# Editing an antibody Fv against an Alphaproteobacteria helix-turn-helix transcriptional regulator

Target sequence: MSEAALDIAAGVALLRVLANPARLRIALLLLDGERPVGQIEAALSLRQPNLSQHLGELREAGLLVARREARAVFYQVAPGRPRQLLASLRHGLEGGPAVPPAAPPPVSAPRPPRRSAAAASFAVVSPGAG

Starting Fv, numbered sequentially along each chain: VH: QVQLQQSGPRLVRPSQTLSLTCAISGDSVSSRQAYWNWIRQSPSRGLEWLGYTANMFGQRNDYAVSVKSRITVNPDTSRNQFTLQLNSVTPEDTALYYCARLDVRDFRYYWGQGTLVTVSS VL: QSALTQPASVSGSPGQSITISCTGTSSDIGGYNFVSWYQQHPDKAPKVLLYYLSNRASGVSSRFSGSKSGNTASLTISGLQAEDQADYHCSSTASNMRLVFGGGTKLTVL

A model of the two together, with the target as the first chain:
Amino acid sequence: MSEAALDIAAGVALLRVLANPARLRIALLLLDGERPVGQIEAALSLRQPNLSQHLGELREAGLLVARREARAVFYQVAPGRPRQLLASLRHGLEGGPAVPPAAPPPVSAPRPPRRSAAAASFAVVSPGAG
Amino acid sequence: QVQLQQSGPRLVRPSQTLSLTCAISGDSVSSRQAYWNWIRQSPSRGLEWLGYTANMFGQRNDYAVSVKSRITVNPDTSRNQFTLQLNSVTPEDTALYYCARLDVRDFRYYWGQGTLVTVSS
Amino acid sequence: QSALTQPASVSGSPGQSITISCTGTSSDIGGYNFVSWYQQHPDKAPKVLLYYLSNRASGVSSRFSGSKSGNTASLTISGLQAEDQADYHCSSTASNMRLVFGGGTKLTVL
Repeated sequence: MSEAALDIAAGVALLRVLANPARLRIALLLLDGERPVGQIEAALSLRQPNLSQHLGELREAGLLVARREARAVFYQVAPGRPRQLLASLRHGLEGGPAVPPAAPPPVSAPRPPRRSAAAASFAVVSPGAG
Repeated sequence: QVQLQQSGPRLVRPSQTLSLTCAISGDSVSSRQAYWNWIRQSPSRGLEWLGYTANMFGQRNDYAVSVKSRITVNPDTSRNQFTLQLNSVTPEDTALYYCARLDVRDFRYYWGQGTLVTVSS
Repeated sequence: QSALTQPASVSGSPGQSITISCTGTSSDIGGYNFVSWYQQHPDKAPKVLLYYLSNRASGVSSRFSGSKSGNTASLTISGLQAEDQADYHCSSTASNMRLVFGGGTKLTVL
């Protein structure tokens, strides 16, 4: 019967992990569904090994979950509280009408890992300035 | 590397409280990467999830509807363990009880060794 | 009882491949990939074979593989061996973090 108290330390830890442009972009992208690493790399124009380091930091913080299938690694936002918090953050950043905090929708239908190379060739390419 | 060691009485009388403990090594019960579950198994109901406690950006508990009125799962950070308390037991609560850790990083469950609890006079 | 449907029994001969199904809904297996498979020999605790749909647990033979199509997850055991005779359970973690189990499948090796 104990109710959850507001955990300031956990909130600070979450913000510290997300206080990085690459990690924030990764977390917000994956709210839309599970993706293989190659798709994340193409969509955000992030290069190895920095992408792997960022994914690892997000996973260790409990924000992402990973699985392997054949030679691909897939990531998605961890279900439950992490997803709810990230969805609220995205809503606030997008500047939509103020909405009382509510449970975010569950994860979208899983994406098949097929044709990632073809999808990458049609992805928006953002040449790295940095 | 994470290990779960269960303890508690193996015989409980009807109407009493069943109390089990799951000690954790290789991780912390307050980890933001884990859900700490109780599961039971009986011939009549098979495997049945009972509930969890987790520190996932705030302490959170959830319980199966079938036992929600009688169950409490609590973390104990000082002893690095978590407990099951099931009130008002009947012989239908006789089962093998397991604790299990869900690792949210890869969604793998790690199980304790199991404790057979018999509820009878 | 269970939210996931498994066949009560399956049989096969040594060397064959068999598949055990686990059918749920769009709220669990269909919408998420958080499926686990367990092997349980008599009087033993369940042993994790697969988790997160297709990941094999450490020490588990590559003869065991997992997949899904729509709302049905599948465990495939290739090169069936006598020691594979056991009960097999599936589970799925729903978005509210509640864990649901199938009713179990008894595998007989002929």

All structures and binding outcomes here are computed predictions, not lab measurements.

## Light M97->L

Where is light M97->L predicted to land relative to the starting design? Above it, making this mutant the incumbent, the design that further edits build on.

Both side chains rest against target P79 from CDR-L3. Branched leucine may fit the proline ring better, though the pose also shifts and light S54 gains a hydrogen bond to target R67.

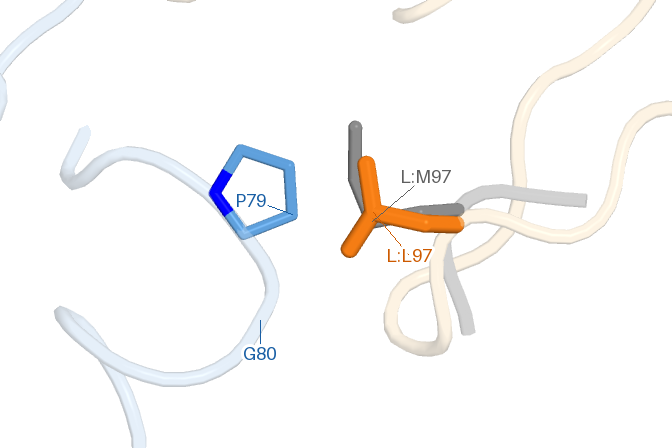
Light M97->L, old side chain in gray and new in orange, with target P79 and G80 in blue. Dashes in these pictures mark polar contacts in a single prediction; the text counts only contacts that most of the models share.

## Heavy Q33->L + light G31->R

In predicted binding, is heavy Q33->L + light G31->R an improvement or a regression? A large improvement, and both edits carry forward.

In CDR-H1, glutamine hydrogen-bonds to the backbone of target E60, whereas leucine only grazes E60, A61 and G62. Light position 31 has no stable contact before or after. The pose shifts, bringing heavy F57 against target G11 and giving light Y32 a backbone hydrogen bond to target Q76. Better seating may explain the gain, but neither edit can be credited alone.

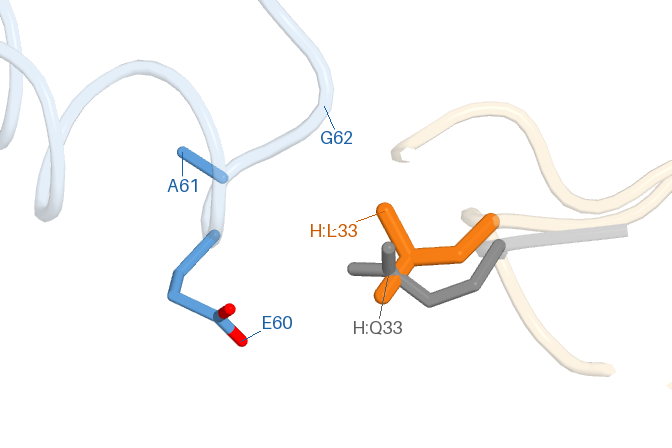
Heavy Q33->L beside target E60, A61 and G62.

## Heavy G58->N + heavy R105->D

Would heavy G58->N + heavy R105->D bind more weakly than the incumbent, or more strongly? Far more weakly, the prediction says, so both are dropped.

In CDR-H3, R105 lies against target R59 and forms a salt bridge with E60, while G58 in CDR-H2 skims target D7. Aspartate could repel E60, but the mutant has no reliable pose and the edits cannot be separated.

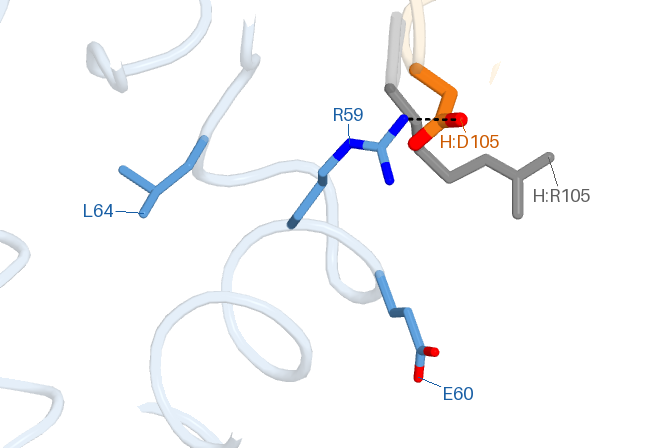
Heavy R105->D with target R59, E60 and L64.

## Heavy R32->Y

Does heavy R32->Y compromise predicted binding? Yes, so arginine stays.

Tyrosine preserves this CDR-H1 position's contact with target A10 but gives up the salt bridge to D7. A new hydrogen bond from heavy N55 to D7 apparently cannot replace the charge pair.

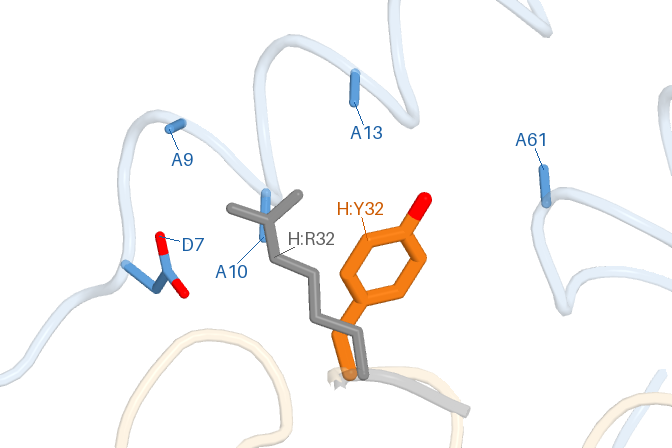
Heavy R32->Y near target D7, A9 and A10.

## Heavy D106->F

Is heavy D106->F tolerated without loss of predicted affinity? Yes, it is about unchanged, and the incumbent stands.

This CDR-H3 aspartate hardly reaches target R59 and V65. Phenylalanine settles against R59, but heavy F107 loses contact with V65, so the two effects may cancel.

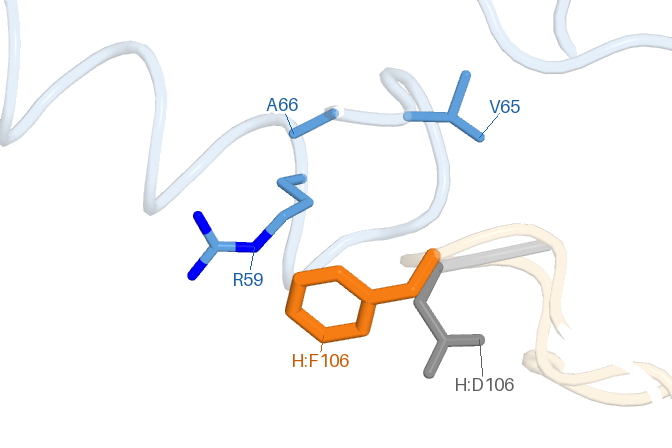
Heavy D106->F with target R59, V65 and A66.

## Heavy L33->Y

What is the expected affinity change for heavy L33->Y? A large decrease, so leucine remains.

Where leucine made only glancing contact, tyrosine hydrogen-bonds to the backbone of target E60 and presses on G62. Meanwhile, light Y32 loses contact with target R83. The bulky ring may disturb the wider fit more than its hydrogen bond helps.

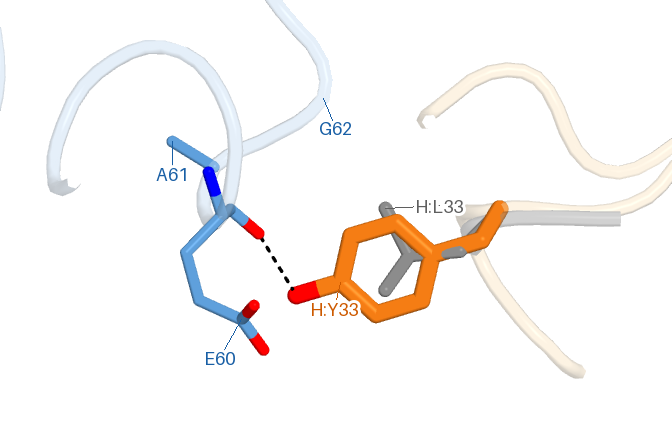
Heavy L33->Y beside target E60, A61 and G62.

## Heavy F107->M

Where does heavy F107->M land against the incumbent in the predictions? Above it, and the edit is kept.

Methionine covers target V65 and P79 from CDR-H3, just as phenylalanine did, and heavy R60 gains contact with target R81. A flexible chain may follow this nonpolar patch more easily than a rigid ring.

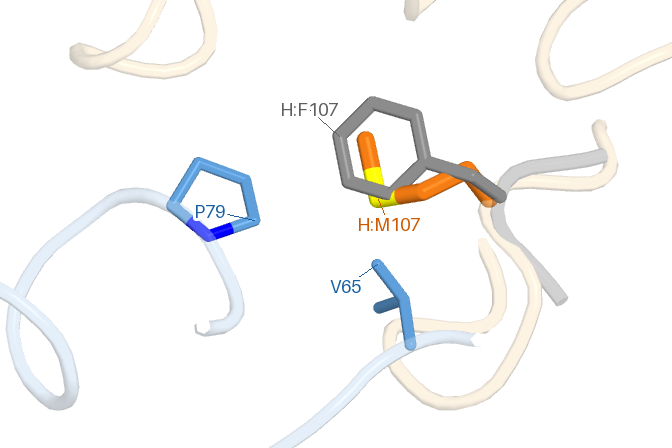
Heavy F107->M with target V65 and P79.

## Light Y52->I + light S54->I

Is light Y52->I + light S54->I an improvement or a regression in modelled binding? A regression, and neither edit is kept.

In CDR-L2, Y52 hydrogen-bonds to target E34 and Q76 and lies across V65 to R67, while S54 bonds to target R67 and the R68 backbone. The isoleucines retain only packing against R67 and E69, and light Y32 and L53 lose contacts too. Removing both hydroxyls probably costs this polar surface its partners.

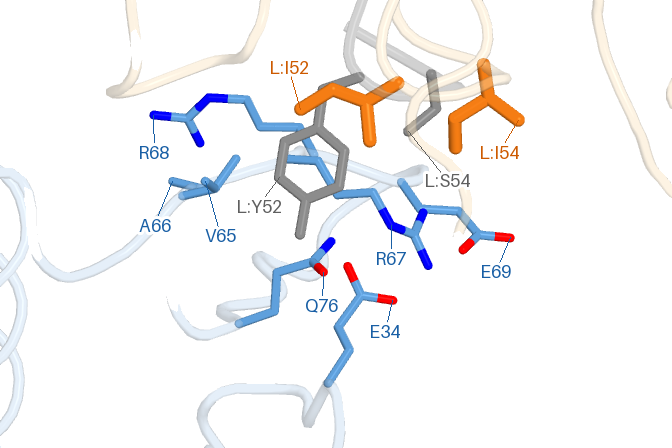
Light Y52->I + light S54->I with target E34, V65 to E69, and Q76.

## Heavy N61->Q

Would heavy N61->Q weaken or strengthen binding? Probably neither: it is predicted to roughly equal the incumbent, which stays.

Asparagine in CDR-H2 brushes target M1 and S2, and glutamine finds no lasting partner. The pose shifts, but there seems to be little at stake here.

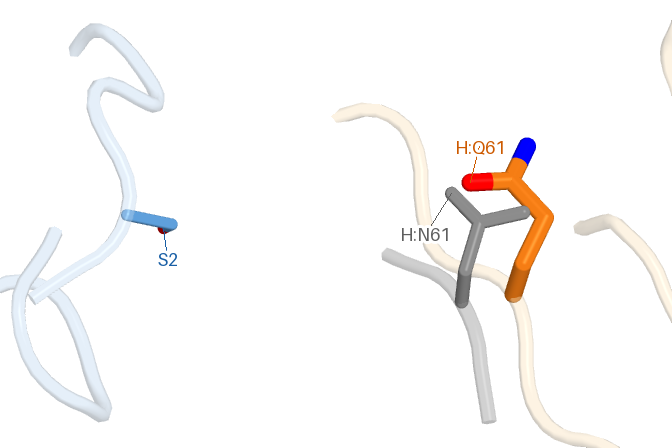
Heavy N61->Q with target S2.

## Heavy R32->M + heavy N61->I

Does heavy R32->M + heavy N61->I compromise computed binding? Yes, and the pair is set aside.

Methionine still touches target A10 but cannot form the salt bridge with D7, and isoleucine gives up only faint contacts with the target's N-terminus. The pose shifts, and heavy M56 leaves target R81. The missing charge is the likelier cause, since heavy R32->Y also fell behind.

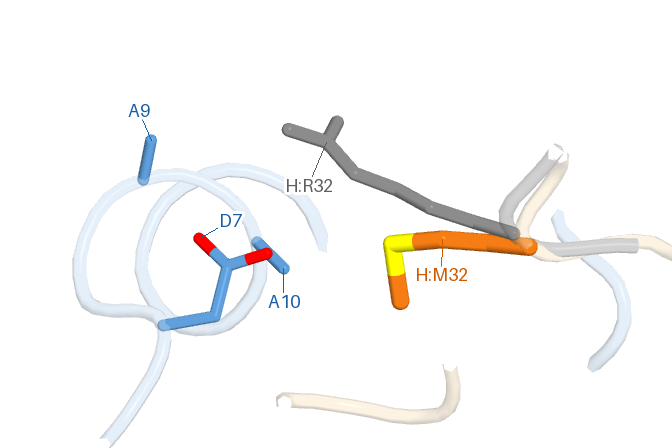
Heavy R32->M near target D7, A9 and A10.

## Heavy F57->W + light N55->D

Is heavy F57->W + light N55->D tolerated without loss of predicted affinity? No, much is lost, and the incumbent holds.

F57 in CDR-H2 nestles among target A10, G11, L14, R81 and L85. Tryptophan stays in this pocket and adds hydrogen bonds to the target backbone, but the pose moves. In CDR-L2, aspartate keeps asparagine's bond to the backbone of target R68 and loses the one to A66, while neighbouring light residues shed contacts. Either edit could be responsible.

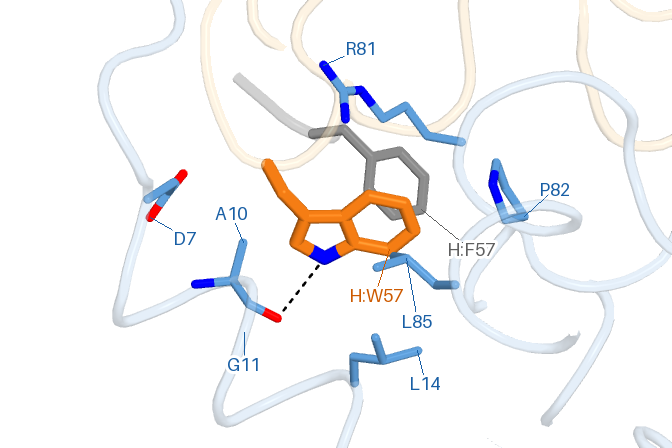
Heavy F57->W among target D7, A10, L14, R81 and L85.

## Light S54->Y

What affinity change is expected for light S54->Y? A decrease, so serine is retained.

Tyrosine leans on target R67 and E69 but loses serine's hydrogen bonds to R67 and the R68 backbone. Contacts elsewhere also rearrange. Its hydroxyl probably sits too far out to do serine's job.

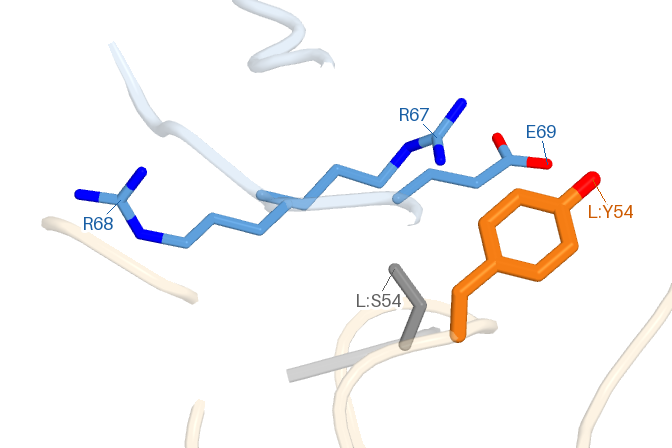
Light S54->Y beside target R67, R68 and E69.

## Heavy V104->Y + light N55->Y

Where is heavy V104->Y + light N55->Y predicted to land? Far below the incumbent, so neither edit survives.

V104 in CDR-H3 lightly touches target G62, L64, V65 and A78, and light N55 bonds to the backbone of target A66 and R68. Two large rings might crowd these sites, but the mutant's pose is too uncertain to show what happens.

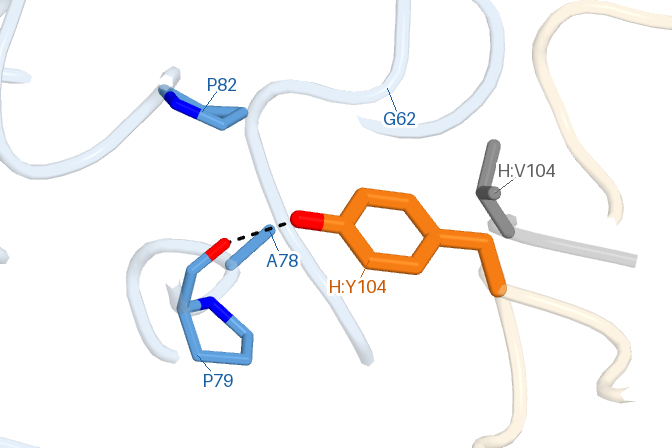
Heavy V104->Y with target G62, A78, P79 and P82.

## Heavy F57->D

For predicted binding, is heavy F57->D an improvement or a regression? A large regression, and phenylalanine stays.

Aspartate touches target L6 and forms a salt bridge with R81, but sits near the like-charged D7 and abandons the nonpolar contacts with A10, L14 and L85. The pose shifts as well. A salt bridge appears to be poor compensation for filling the pocket.

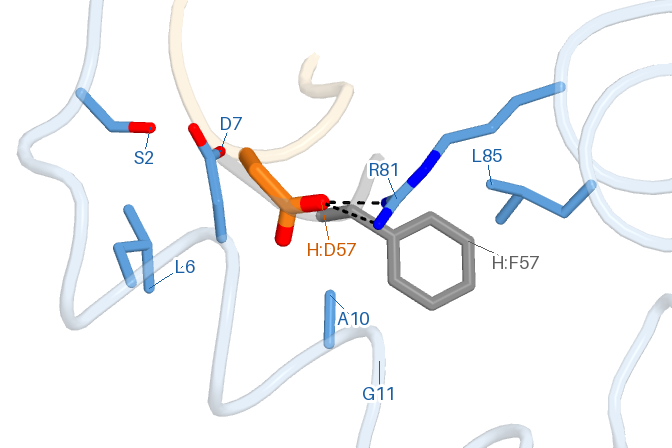
Heavy F57->D with target L6, D7, A10, R81 and L85.

## Heavy F57->W + light L97->F

Would heavy F57->W + light L97->F bind more weakly or more strongly? Much more weakly, by prediction, leaving the incumbent in place.

Tryptophan keeps most pocket contacts but loses target A10, and light F97 meets target P79 as leucine did. In the shifted pose, heavy M56 and R60 come away from target R81, and light Y32 from R83. Both tryptophan mutants fare badly, suggesting excess bulk, although neither isolates that edit.

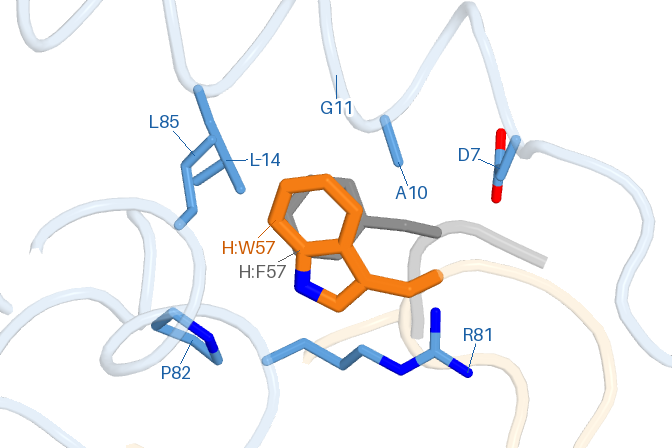
Heavy F57->W among target G11, L14, R81 and L85.

## Heavy F57->R

Does heavy F57->R compromise modelled binding? Yes, severely, and it is discarded.

Arginine loses the pocket contacts and merely grazes target A5 and D7, while heavy M56 and R60 stop packing against target R81. A positive charge probably suits neither the leucine lining nor the nearby R81.

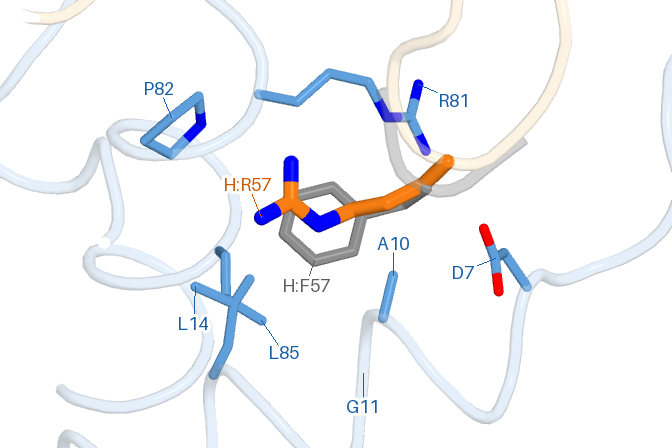
Heavy F57->R with target D7, A10, L14, R81 and L85.

## The resulting design

The best design combines heavy Q33->L + heavy F107->M + light G31->R + light M97->L. It has a confidently modelled interface and is predicted to bind far better than the start.

Its sequence: VH: QVQLQQSGPRLVRPSQTLSLTCAISGDSVSSRLAYWNWIRQSPSRGLEWLGYTANMFGQRNDYAVSVKSRITVNPDTSRNQFTLQLNSVTPEDTALYYCARLDVRDMRYYWGQGTLVTVSS VL: QSALTQPASVSGSPGQSITISCTGTSSDIGRYNFVSWYQQHPDKAPKVLLYYLSNRASGVSSRFSGSKSGNTASLTISGLQAEDQADYHCSSTASNLRLVFGGGTKLTVL

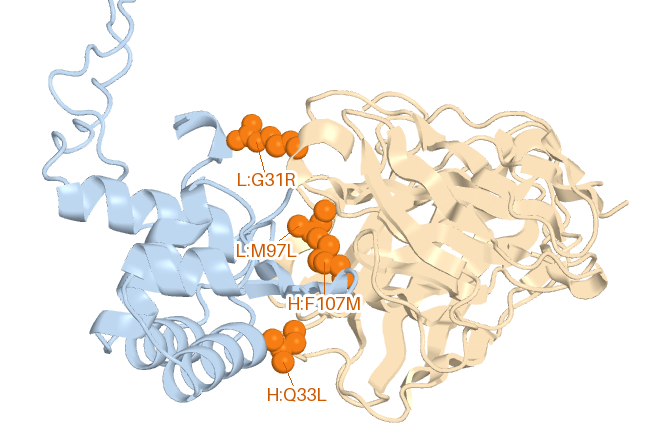
The final complex, with the target pale blue, the binder pale orange and side chains that differ from the start as orange spheres.

## What this target wants

The predictions favor phenylalanine at heavy 57, in the largely nonpolar pocket around target A10, L14 and L85. They favor arginine at heavy 32 to pair with target D7, and probably at heavy 105 to pair with E60, though that position changes only alongside another.

Around target V65 and P79, nonaromatic hydrophobic side chains do best: methionine at heavy 107 and leucine at light 97. Along the target strand from A66 to E69 and at nearby E34 and Q76, the preference is for hydrogen bonding from light Y52, S54 and N55, with only S54 tested alone.

The things to avoid, by these predictions, are either charge at heavy 57 and probably tryptophan too, tyrosine at heavy 33 or light 54, and any swap that trades the arginine salt bridges or CDR-L2 hydrogen bonds for packing alone.